# Side-chain replacements in a minibinder against a Bacillales Zn-ribbon protein

The target was a putative nucleic acid-binding Zn-ribbon protein from Bacillales.

Target sequence: MPKQETLMVTCIGCNHVSQIPVENLLDYSCITCGKSSLQIKETEQEALVNELDEASNEMDSVIGNVANGRMDSEMASDWLEHESSQIVETLDKAREFLEESDDMDLRGV

Starting binder sequence: SNMTPSEIIRLFRRNLRQIRRGEIASLTEATRKLGEMISLYLEMVEDGAEPDDKEEAVNLVLKFAIAVFEAIKAKQ

Structure prediction before any mutation:
Amino acid sequence: MPKQETLMVTCIGCNHVSQIPVENLLDYSCITCGKSSLQIKETEQEALVNELDEASNEMDSVIGNVANGRMDSEMASDWLEHESSQIVETLDKAREFLEESDDMDLRGV
Amino acid sequence: SNMTPSEIIRLFRRNLRQIRRGEIASLTEATRKLGEMISLYLEMVEDGAEPDDKEEAVNLVLKFAIAVFEAIKAKQ
Repeated sequence: MPKQETLMVTCIGCNHVSQIPVENLLDYSCITCGKSSLQIKETEQEALVNELDEASNEMDSVIGNVANGRMDSEMASDWLEHESSQIVETLDKAREFLEESDDMDLRGV
Repeated sequence: SNMTPSEIIRLFRRNLRQIRRGEIASLTEATRKLGEMISLYLEMVEDGAEPDDKEEAVNLVLKFAIAVFEAIKAKQ
């Protein structure tokens, strides 16, 4: 039997989340509010990768700005002080993504 | 903490070498090390460390964090 693919979508009008067959996306109407506007909901893996990329790019920018003199050490320290909890939270999300009995093996990377 | 800025920076350099060589075994260990590094960095800032030491330390913390993030992405 053919495997039917589905996506999680969010109604832009009311934020109702639905699981919709891919073939039905063009005919989408929100069951709650009737609007046809949707946003495809990222998978948890996609959301994590995007968050890691954004955080890495921001940290690279700070490193570069310190190196080229656009930020001094006090500005970089203030930035890290304000962002440190988010950086750690991103890693905690990565740990929670794994199954409870598994930890991500980082050896060899 | 009883660590001097020089001792903190040596620890950070060792941690960065370890993650870059693939010697940190797990995400749990990497997260613990990053948390420790951030805590020590903020402590040395509060204690009035010299600007050159703060600059080197923040650079090492951020490079370590990026290396952890890149390792996670490589395993995905």

All structures and outcomes below were computed predictions, and none was tested by experiment.

## 1. L to N at position 42

The predicted affinity conferred by L to N at position 42 exceeded that of the starting design. In the binder's second helix, L42 had rested against target E81, whereas N42 had no stable partner. A polar amide may have suited that acidic neighbourhood better than leucine. This mutant became the current lead.

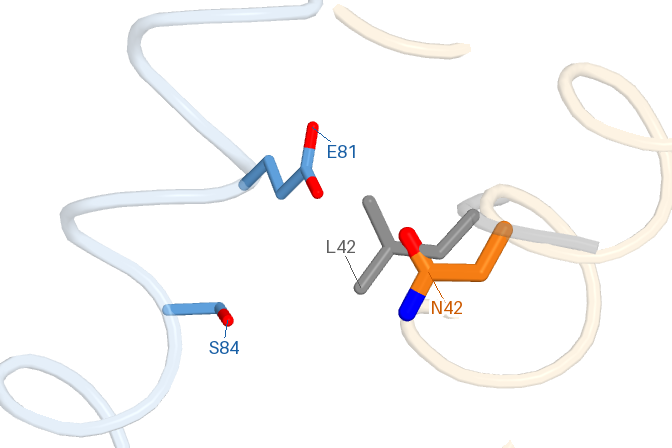
L to N at position 42, with the old side chain in gray, the new in orange, and target E81 and S84 in blue. Throughout, dashed lines are the polar contacts of just the one model drawn; the text goes by what most predictions agree on, which may be fewer bonds.

## 2. I to F at position 72

Introducing I to F at position 72 decreased predicted affinity relative to the current lead. In the third helix, I72 had touched target L52 and M104, and the ring additionally reached L48, A94 and L98. However, binder T28 and K75 lost hydrogen bonds to the target's C-terminal tail, suggesting that the extra bulk disturbed the fit nearby. I72 was kept.

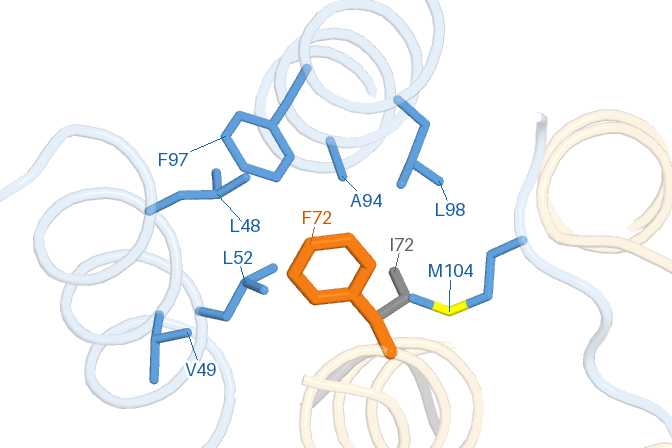
I to F at position 72, with target L48, L52, A94, L98 and M104.

## 3. I to R at position 72

With I to R at position 72, binding was predicted to be severely compromised. The mutant could not be placed reliably on the target. Isoleucine's partners, target L52 and M104, were hydrophobic, so the cost of burying a charge was a likely cause. The replacement was dropped.

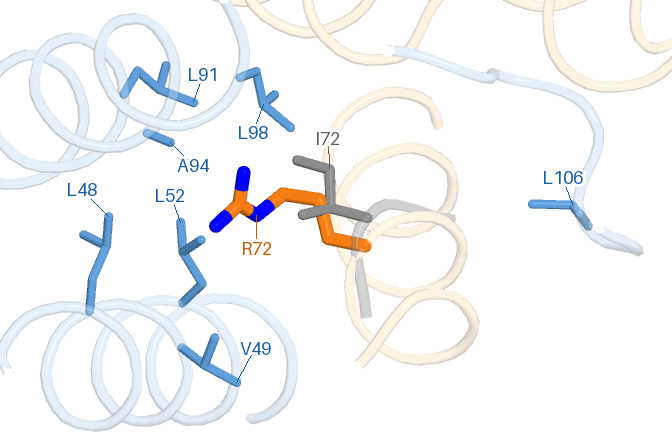
I to R at position 72, with target L48, L52, A94 and L98.

## 4. L to V at position 62

Introducing L to V at position 62 lowered modelled binding sharply and left the binding mode uncertain. From the third helix, L62 had nestled among target M59, V62, I63 and W79. The shorter, beta-branched valine probably could not fill this hydrophobic site. The current lead retained leucine.

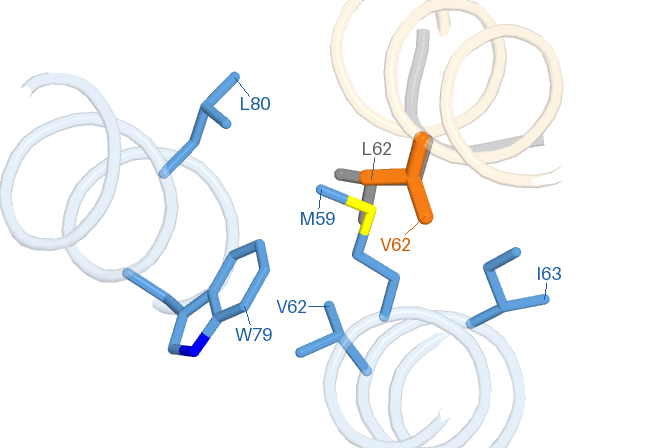
L to V at position 62, with target M59, V62, I63 and W79.

## 5. K to L at position 54

The computed affinity with K to L at position 54 trailed that of the current lead. K54, early in the third helix, had formed a salt bridge with target E74, while leucine only grazed target S73. Losing the charge pair with little packing in return plausibly explained the decline. Lysine stayed.

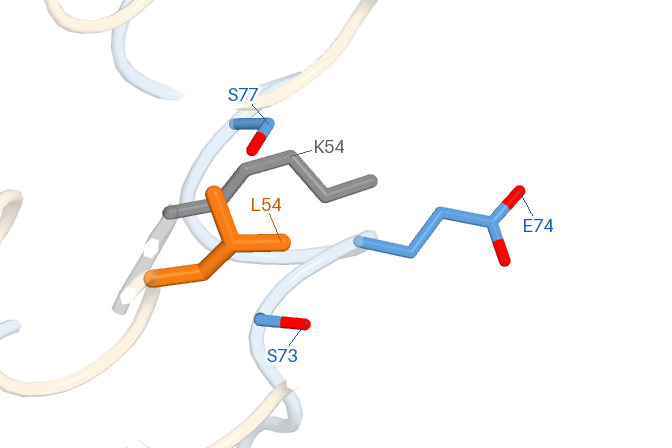
K to L at position 54, with target S73, E74 and S77.

## 6. A to E at position 71

Introducing A to E at position 71 greatly decreased predicted affinity. The small A71 of the third helix had lain against V109, the target's last residue, and the mutant gave no trustworthy bound structure. Glutamate's size, its charge or both may have been unsuited to that nonpolar contact. It was not carried forward.

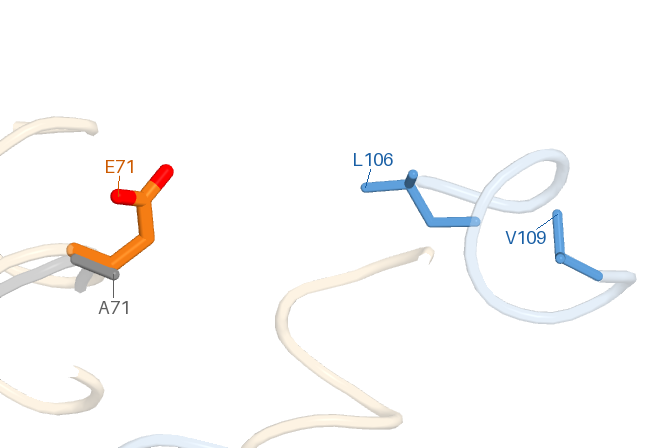
A to E at position 71, with target L106 and V109.

## 7. K to I at position 75

Binding was expected to suffer with K to I at position 75. At the end of the third helix, isoleucine preserved lysine's contacts with target M104 and V109, but lost target L106 and the hydrogen bond to the backbone of target R107. Binder S26 and L27 also lost hydrogen bonds to the tail. Lysine, which was kept, seemed to serve through both its long hydrocarbon stem and its amine.

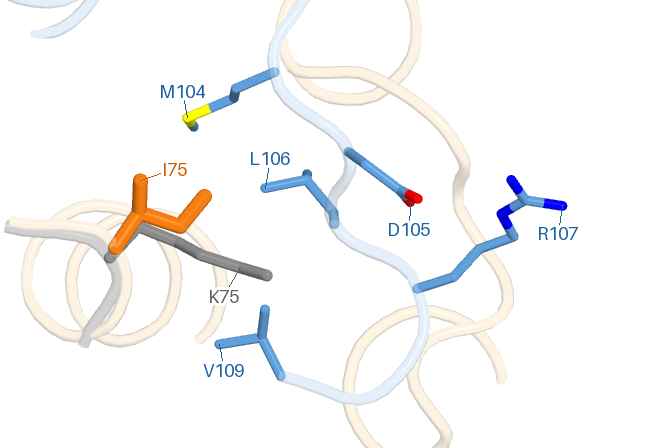
K to I at position 75, with target M104, L106, R107 and V109.

## 8. V to I at position 61

Introducing V to I at position 61 raised predicted binding. Both side chains met target L80 from the third helix. Elsewhere, binder E55 gained contact with target S73, while binder K54 lost its salt bridge and binder F69 parted from target I87. These changes did not clearly explain the gain, though isoleucine may have filled the space more snugly. The mutant became the current lead.

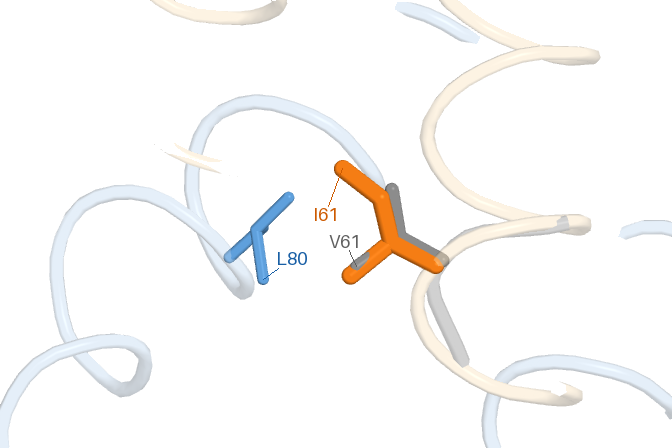
V to I at position 61, with target L80.

## 9. E to K at position 55

The modelled affinity conferred by E to K at position 55 roughly equalled that of the current lead. Early in the third helix, E55 had touched target V66 and S73, and lysine added target D72. The indifference to charge reversal suggested that neither charge contributed much there. The current lead was unchanged.

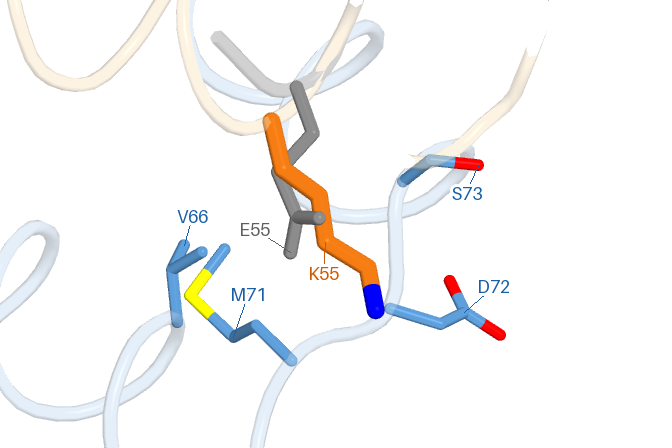
E to K at position 55, with target V66, D72 and S73.

## 10. F to V at position 69

Introducing F to V at position 69 cut predicted affinity steeply. The ring had extended from the third helix across target L52, A55, M59, T90 and L91, whereas valine reached only L52 and S56. Binder I66 and K73 also lost packing. Valine was apparently too small to bridge the target's helices, and phenylalanine was retained.

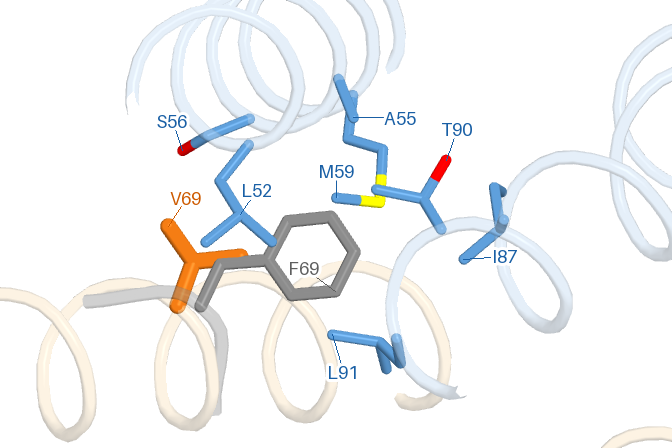
F to V at position 69, with target L52, A55, S56, M59, T90 and L91.

## 11. E to L at position 55

With E to L at position 55, binding was predicted to be greatly improved. Where glutamate had met target V66 and S73, leucine settled against target M59 and I63, and the binder shifted on the target. Binder L27 traded target A94 and R95 for packing against M104, binder T31 gained target L98 and E99, and binder S26 lost its hydrogen bond to target D103.

Unlike either charged residue, leucine could presumably join the hydrophobic face of the target's helices, although the gain could not be divided between that contact and the wider rearrangement. This mutant became the current lead.

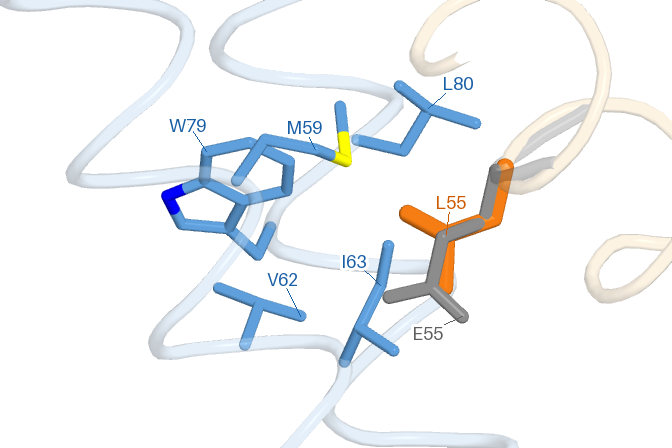
E to L at position 55, with the old binder laid onto the new pose and target M59, V62, I63, W79 and L80.

## 12. T to V at position 31

Introducing T to V at position 31 left computed binding essentially intact. In the second helix, these similarly shaped side chains both lay against target L98 and E99, so the threonine hydroxyl appeared dispensable. The current lead kept T31.

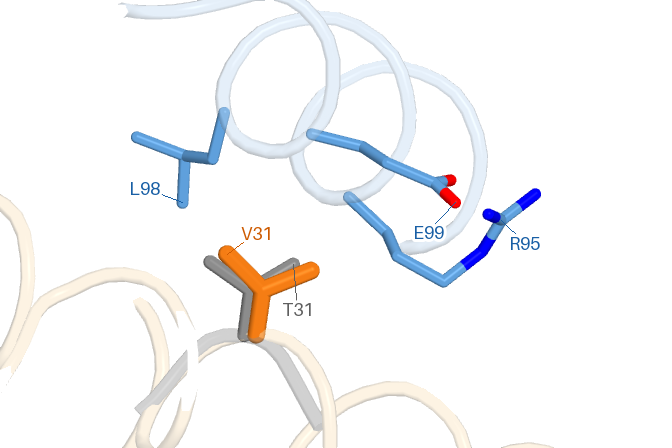
T to V at position 31, with target R95, L98 and E99.

## 13. S to K at position 26

The predicted affinity with S to K at position 26 fell below that of the current lead. In the loop before the second helix, serine had only brushed the target's tail. Lysine leaned on target D103, but the binder moved, breaking the backbone hydrogen bond between binder G22 and target G108 and separating binder T31 from target L98 and E99. Those losses probably outweighed the new contacts, and serine stayed.

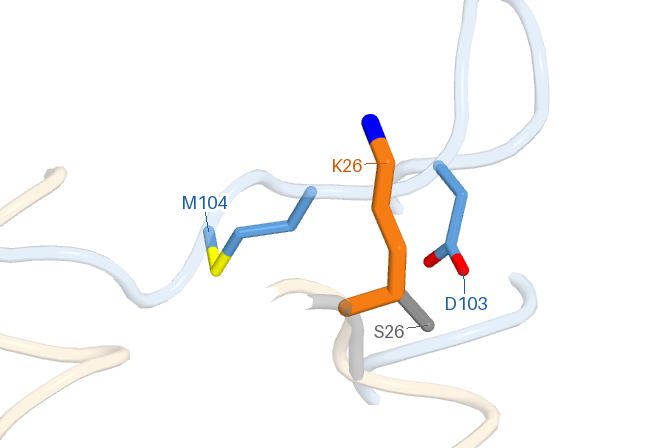
S to K at position 26, with the old binder laid onto the new pose and target D103 and M104.

## 14. I to L at position 66

Introducing I to L at position 66 left modelled affinity about unchanged. Leucine maintained this third-helix position's contact with target L52 and added target D53. Either branching pattern seemed able to cover L52, and the replacement was not adopted.

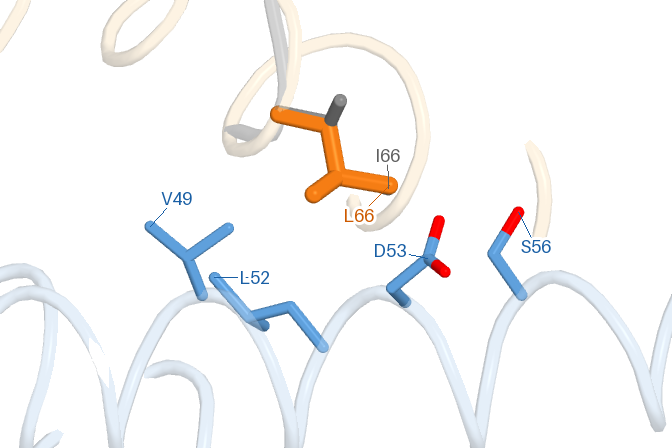
I to L at position 66, with target V49, L52, D53 and S56.

## 15. G to Q at position 22

Binding was expected to weaken with G to Q at position 22. The loop glycine had made a backbone hydrogen bond with target G108. Glutamine touched target R107, G108 and V109 and hydrogen-bonded to the backbone of G108 and V109. Yet the binder shifted, its L27 losing packing against target M104 and its T31 leaving target L98 and E99. Glycine, which was kept, may have allowed a loop shape that supported the better arrangement.

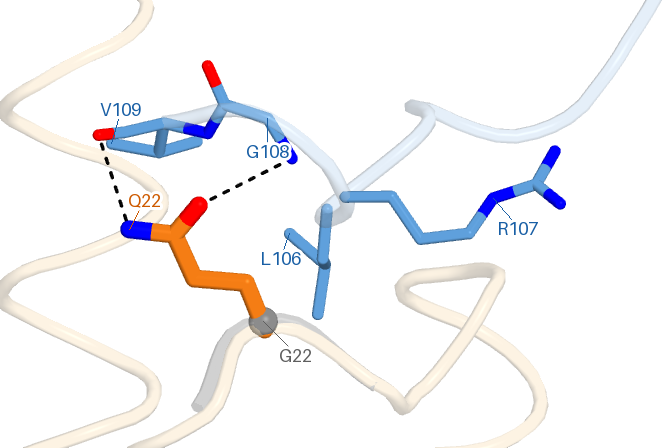
G to Q at position 22, with the old binder laid onto the new pose and target L106, R107, G108 and V109.

## 16. N to L at position 42

Introducing N to L at position 42 left predicted binding much as it was. Asparagine had scarcely reached target V88, and the restored leucine sat against it. Asparagine's earlier advantage was no longer evident, perhaps because the position now faced target V88 instead of the acidic E81. N42 remained.

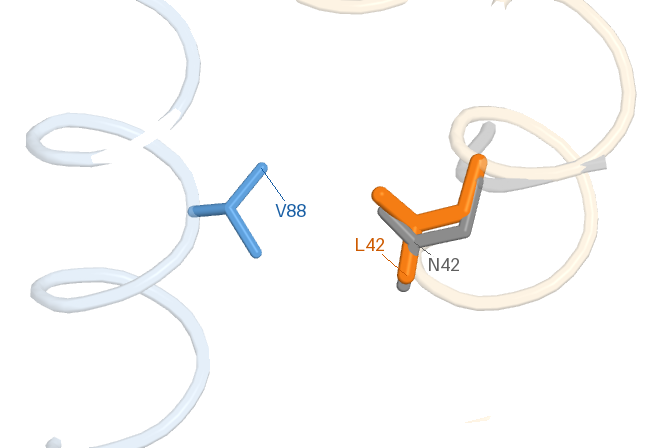
N to L at position 42, with target V88.

## The final design and what the predictions favored

The best design overall was mutant 11, which combined L to N at position 42, E to L at position 55 and V to I at position 61. It was predicted to bind far better than the starting design, with a confidently modelled interface.

Final binder sequence: SNMTPSEIIRLFRRNLRQIRRGEIASLTEATRKLGEMISLYNEMVEDGAEPDDKLEAVNLILKFAIAVFEAIKAKQ

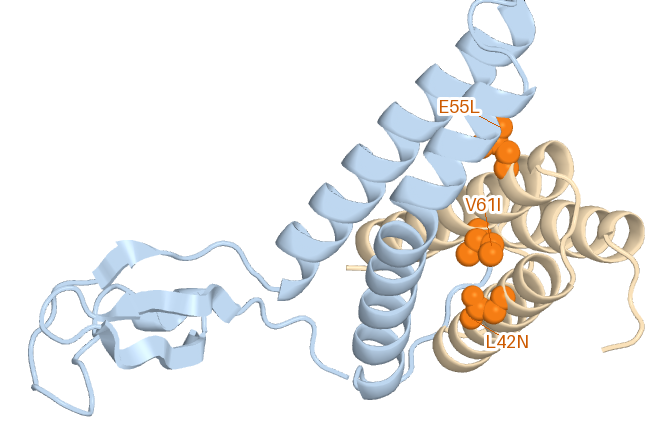
The whole final complex, with the target in pale blue, the binder in pale orange and the side chains that differ from the start as orange spheres.

The predictions favored a hydrophobic stripe along the binder's third helix, laid against the target's helices. It called for leucine at 55 against target M59 and I63, isoleucine at 61 and leucine at 62 near target L91, and phenylalanine at 69 among target V49, L52, F97 and L98. Positions 31 and 66 tolerated conservative replacements, and 42 accepted asparagine or leucine in the final arrangement.

They also favored a close hold on the target's tail, from D103 onward. This came from backbone hydrogen bonds by binder G22, A25, L27 and T28, together with a small alanine at 71, a medium-sized aliphatic residue at 72 and lysine at 75.

The changes to avoid were shrinking 62 or 69, placing a charge at 71 or 72, enlarging 72, and swapping the lysines at 54 or 75 for hydrophobic residues, although all were tried only before the binder shifted. In the final arrangement, longer side chains at loop positions 22 and 26 were disfavored even though they added local contacts.